Scientist: How does a nanobody grip a site where hydrophobic helix side chains lie among acidic and polar groups? The target is coenzyme PQQ synthesis protein D (PqqD) from Shimia.

Target: MKNVGYQNASLCWQAARECSVETNSKGAILTERACGTRHYLNATAAIVYLLCDKCHSTEDIAGFIAEQFSLENLPIDDVQGALDQLQAKGLIQRG

Starting nanobody: QVQLVESGGGLVQPGRSLRLSCAASGYISSFYYTAWYRQAPGKQRELVASILGRGKINYADSVKGRFTISRDNGKNTVYLQMNSLKPEDTAVYYCNVNLLWYWGQGTQVTVSS

Colleague: It has to cover the hydrophobic surface while leaving the polar groups water or a partner. All structures and binding effects here are computed, not measured. Numbering is sequential along each chain, with no antibody scheme.

Scientist: What does the binder substitution L52→S do in CDR2?

Colleague: Predicted binding is greatly reduced. L52 rests against the target's D60, and the variant has no reliable pose. Serine is probably too small to supply that packing.

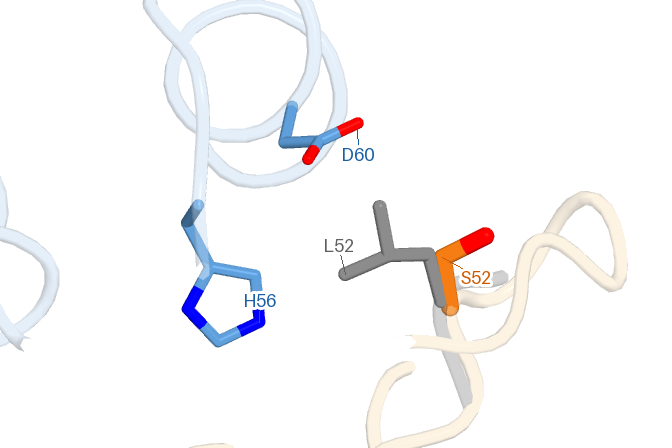
L52→S overlaid on the earlier pose near target H56 and D60, with the old side chain gray, the new one orange and target residues blue. Dashes in these pictures mark polar contacts in a single prediction; the discussion ignores those that don't recur across predictions.

Scientist: And L99→R, in CDR3?

Colleague: It sharply reduces predicted binding. Leucine sits on the target's L50, L51 and F64, a hydrophobic patch likely to resist a buried charge. The arginine variant cannot be placed with confidence.

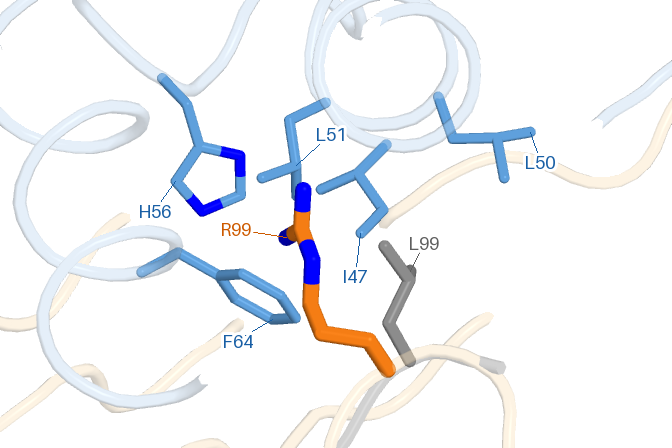
L99→R overlaid on the earlier pose near target L50, L51 and F64.

Scientist: What about T34→I in CDR1?

Colleague: Predicted binding is essentially unchanged. Neither side chain touches the target consistently, so threonine stays.

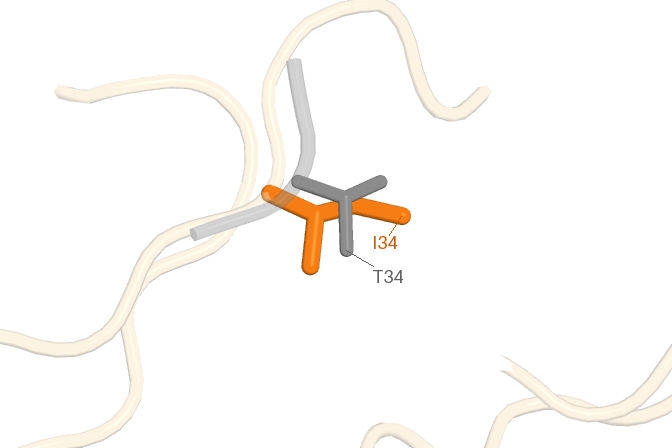
T34→I, with no target residue close enough to draw.

Scientist: Y32→W, in the same loop?

Colleague: Predicted binding is much reduced. Tyrosine lies against the target's F64, E67 and Q68. Tryptophan leaves the pose uncertain, perhaps because its larger ring does not fit along that helix.

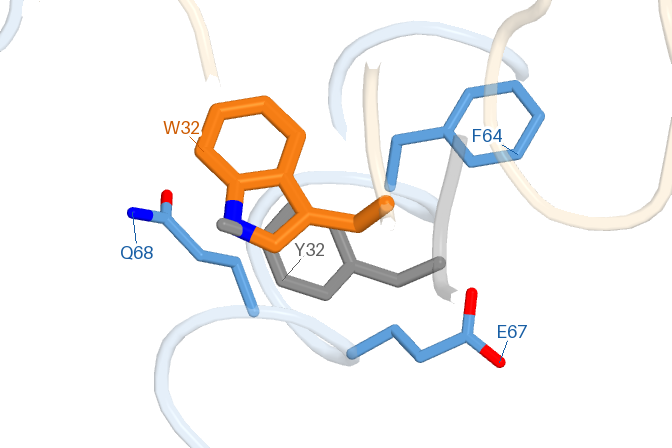
Y32→W beside target F64, E67 and Q68.

Scientist: How does N98→I fare in CDR3?

Colleague: The reduction in predicted binding is large, with no dependable pose. N98 only grazes the target's F64, so its contacts do not explain the loss.

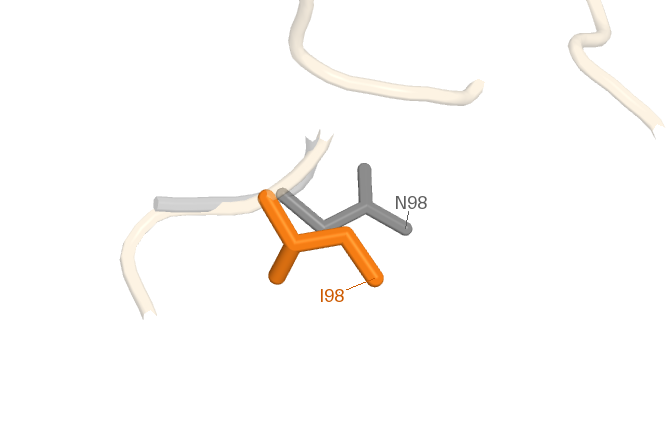
N98→I overlaid on the earlier pose, with no target residue close enough to draw.

Scientist: What happens with R54→N in CDR2?

Colleague: Predicted binding is improved, and this variant becomes the running best. Arginine forms a salt bridge with the target's E67, whereas asparagine makes no lasting contact. The gain is unexplained by contacts, although salt bridges do not always repay the cost of shedding water and immobilizing a long side chain.

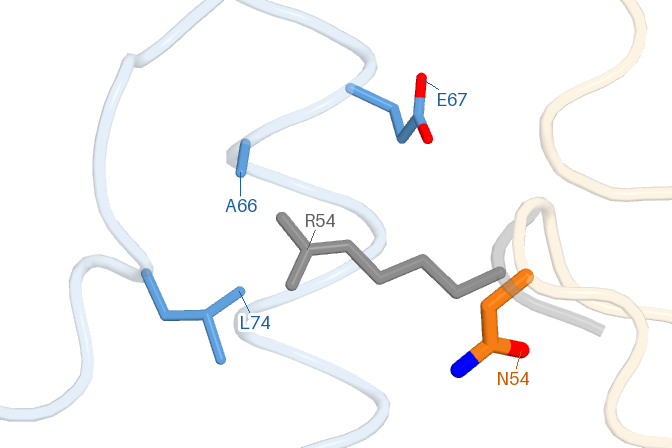
R54→N near target A66, E67 and L74.

Scientist: And N98→I with N54 in place?

Colleague: Again predicted binding is greatly reduced. Asparagine still just brushes the target's F64, and isoleucine leaves the pose unresolved. Its branched side chain might disturb the shape of CDR3.

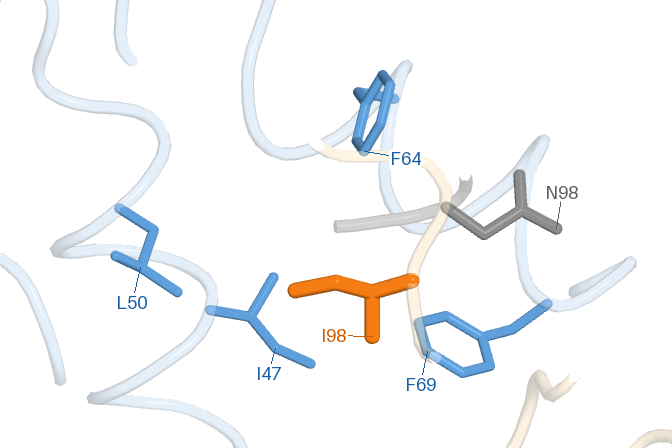
N98→I near target I47, L50, F64 and F69.

Scientist: What about L99→M next door?

Colleague: That strongly reduces predicted binding. Leucine now nestles among the target's I47, L50, L51 and F64, while methionine gives no trustworthy pose. Since both are hydrophobic, leucine's compact, branched shape seems to matter too.

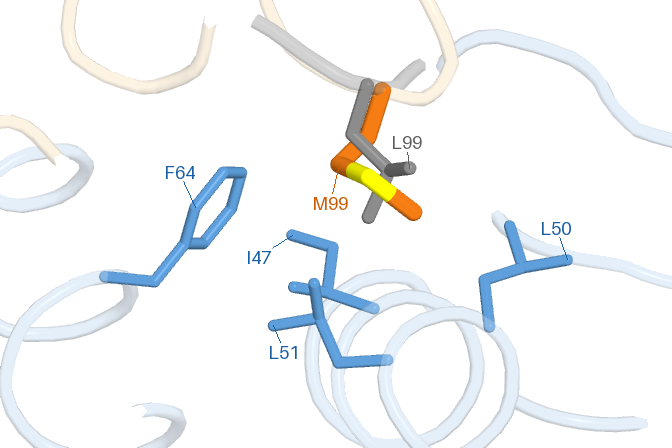
L99→M beside target I47, L50, L51 and F64.

Scientist: G53→A, in CDR2?

Colleague: Predicted binding is sharply reduced, and the pose is uncertain. Glycine scarcely reaches the target's E67. There may be no room for a methyl group, or the turn may need glycine's backbone freedom.

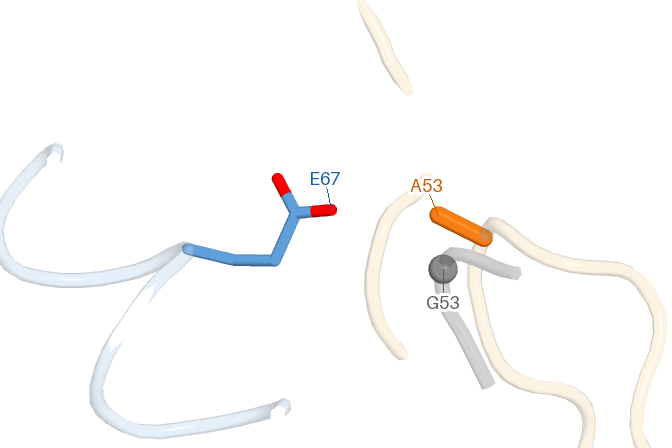
G53→A overlaid on the earlier pose near target E67.

Scientist: How about Y33→H in CDR1?

Colleague: It brings a large reduction in predicted binding. Tyrosine spans the target's L51, H56 and F64. The histidine variant has no reliable placement, and its smaller, more polar ring may cover that surface poorly.

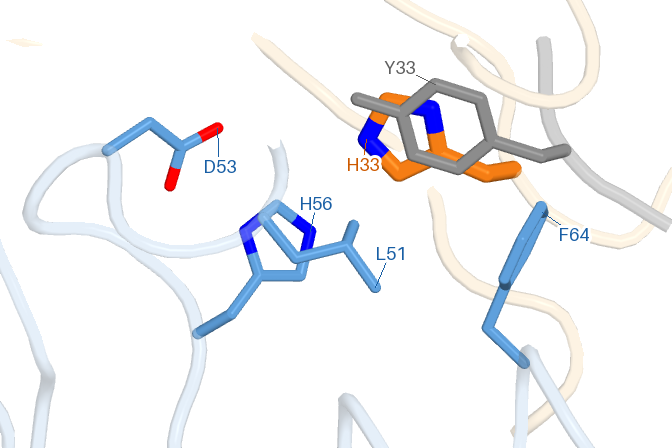
Y33→H beside target L51, D53, H56 and F64.

Scientist: And L100→F in CDR3?

Colleague: Predicted binding is reduced. Leucine touches the target's T23 and I47, and phenylalanine keeps both while reaching L50. The rigid ring may fit less comfortably despite that added contact.

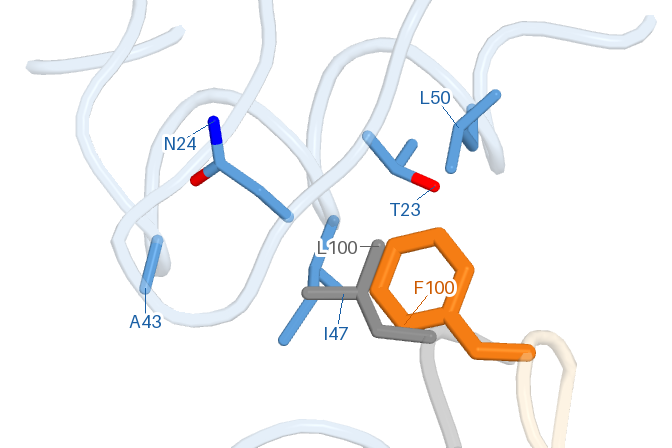
L100→F near target T23, I47 and L50.

Scientist: Back in CDR1, what does Y33→E do?

Colleague: Predicted binding is greatly reduced, with no clear pose. Glutamate removes the ring that covers the target's L51, H56 and F64, and would presumably put a charge against largely nonpolar surface.

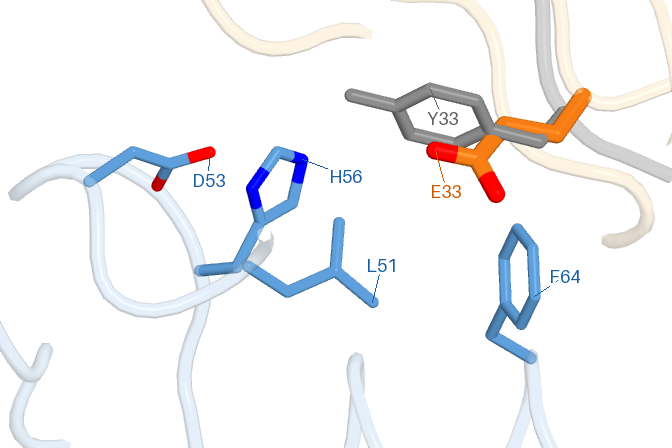
Y33→E overlaid on the earlier pose near target L51, D53, H56 and F64.

Scientist: S50→Y, in CDR2?

Colleague: This reduces predicted binding severely. Serine hydrogen-bonds to the target's H56. The variant's placement is uncertain, but tyrosine probably crowds the spot and carries its hydroxyl too far out for that bond.

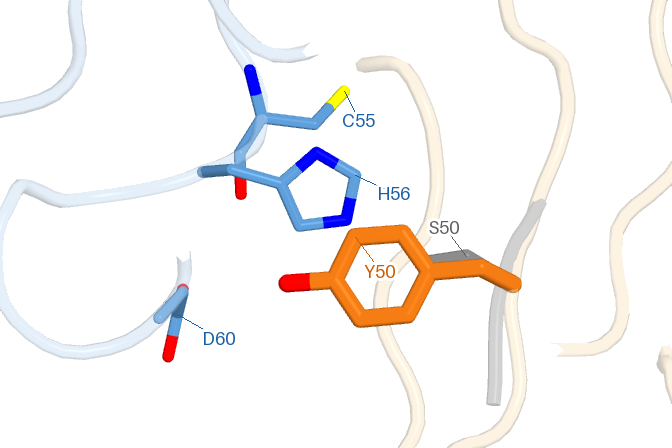
S50→Y overlaid on the earlier pose near target C55, H56 and D60.

Scientist: What about N58→K, also in CDR2?

Colleague: It improves predicted binding, so the running best is now R54→N/N58→K. Asparagine only skims the target's C55, H56 and D60, whereas lysine lies against C55 and forms a salt bridge with D60. Its reach and charge appear to suit this acidic spot, even though the binder's K56 loses its packing against D60.

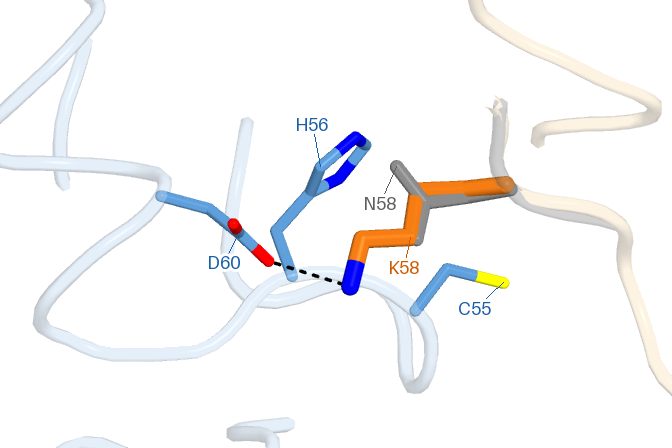
N58→K beside target C55, H56 and D60.

Scientist: And L99→R on that background?

Colleague: Predicted binding is again much reduced, without a dependable pose. Leucine's target partners are I47, L50, L51 and F64, none of which can offset arginine's charge.

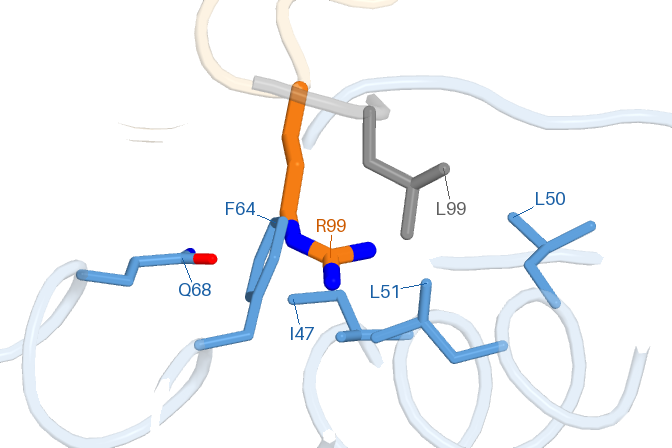
L99→R overlaid on the earlier pose near target I47, L50, L51 and F64.

Scientist: What does Y33→W do in CDR1?

Colleague: Predicted binding is strongly reduced. Tryptophan meets the same target residues as tyrosine: L51, H56 and F64. Elsewhere, the binder's K58 gains a hydrogen bond to the target's C55 backbone, and binder L100 reaches target A46. But binder S50 loses its hydrogen bond to H56, and binder L52 comes away from target H56 and D60. The bigger ring seems to shift its neighbours. Together with histidine and glutamate, this suggests a position closely fitted to tyrosine.

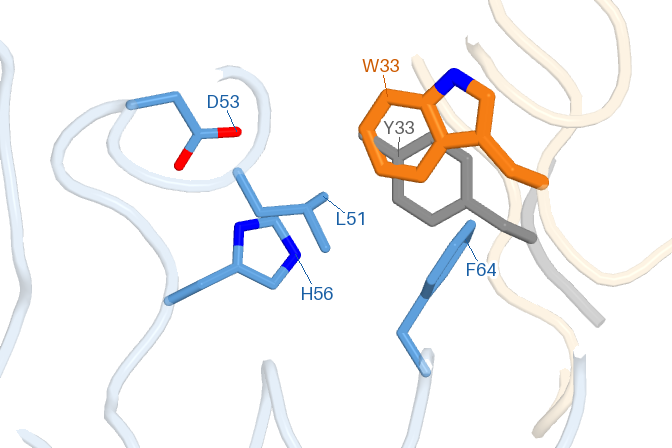
Y33→W beside target L51, D53, H56 and F64.

Scientist: And Y32→N, just before it?

Colleague: Predicted binding is improved, making Y32→N/R54→N/N58→K the running best. Asparagine keeps tyrosine's contacts with the target's F64 and E67, and hydrogen-bonds to Q68 where the ring simply packed. The binder's N98 now settles against F64 and Q68, and its L100 against target S25. Given the tryptophan result here, a small polar residue plausibly lets CDR3 approach more closely.

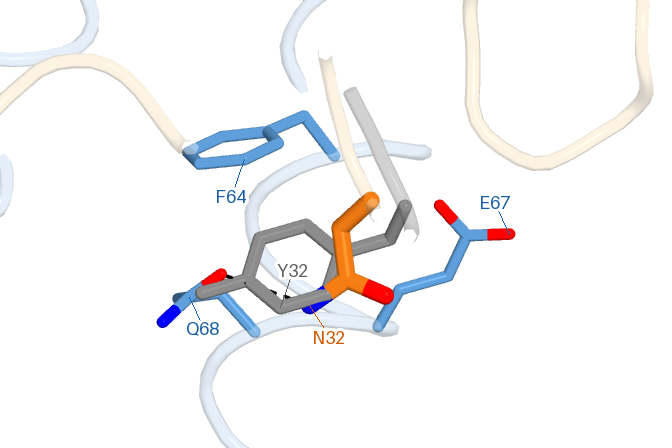
Y32→N beside target F64, E67 and Q68.

Scientist: How does W101→I fare in CDR3?

Colleague: There is a large reduction in predicted binding. Tryptophan covers the target's S25, I47, Q68 and F69, while isoleucine merely grazes S25. The binder's N98 also loses its packing against target F64. The broad ring apparently bridges a surface that isoleucine cannot.

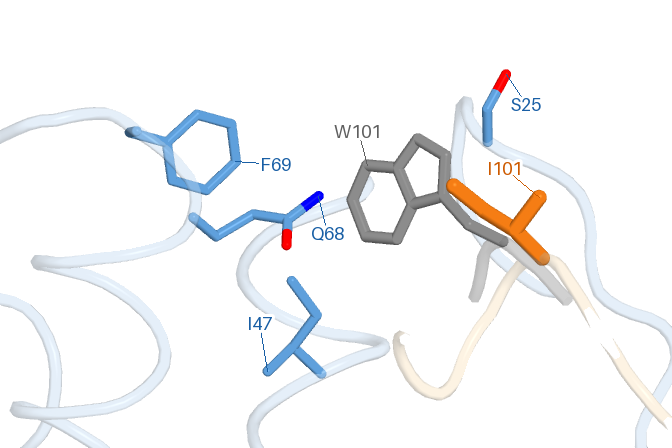
W101→I near target S25, I47, Q68 and F69.

Scientist: And N54→S in CDR2?

Colleague: That leaves predicted binding about the same. Both residues only brush the target's E67. The binder's K58 gains a hydrogen bond to the target's C55 backbone, with no evident benefit, so N54 stays.

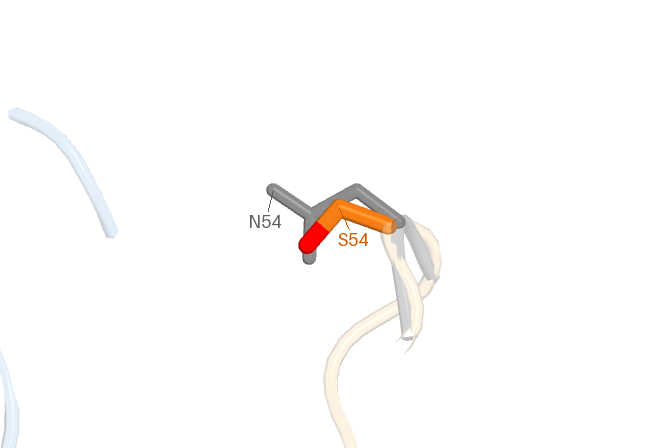
N54→S, with no target residue close enough to draw.

Scientist: Which design is best overall?

Colleague: The one carrying Y32→N/R54→N/N58→K. Its predicted binding is greatly improved over the start, and its interface is modelled with confidence.

Final nanobody: QVQLVESGGGLVQPGRSLRLSCAASGYISSFNYTAWYRQAPGKQRELVASILGNGKIKYADSVKGRFTISRDNGKNTVYLQMNSLKPEDTAVYYCNVNLLWYWGQGTQVTVSS

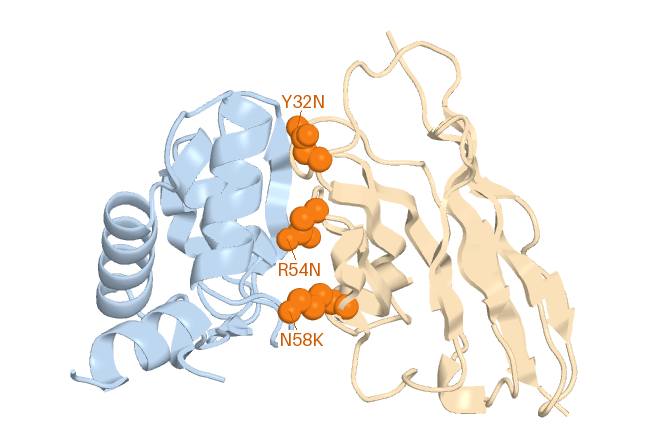
The final complex, with the target pale blue, the binder pale orange and the side chains changed by Y32→N/R54→N/N58→K as orange spheres.

Scientist: So what does this target want from a binder?

Colleague: The predictions favor a closely fitted hydrophobic core. The binder's Y33 and L99 cover the target's L51 and F64, while the binder's L100 and W101 surround target I47. In the binder's framework, Q44 hydrogen-bonds to target R33 and the C19 backbone, and binder L47 lies against target D53 and C55, though no variant tests either position.

Around that core, they favor polar side chains of the appropriate reach: asparagine at 32 for the target's Q68, serine at 50 for its H56, and lysine at 58, alongside K56, for its D60. At binder position 54, a small neutral residue is preferred to arginine.

They also favor keeping the binder's L52, G53 and N98. The substitutions to avoid are those that put charge in the core, add bulk at 32, 33, 50 or 100, shrink 33, 52 or 101, or alter the shape of L99, even with another hydrophobic residue.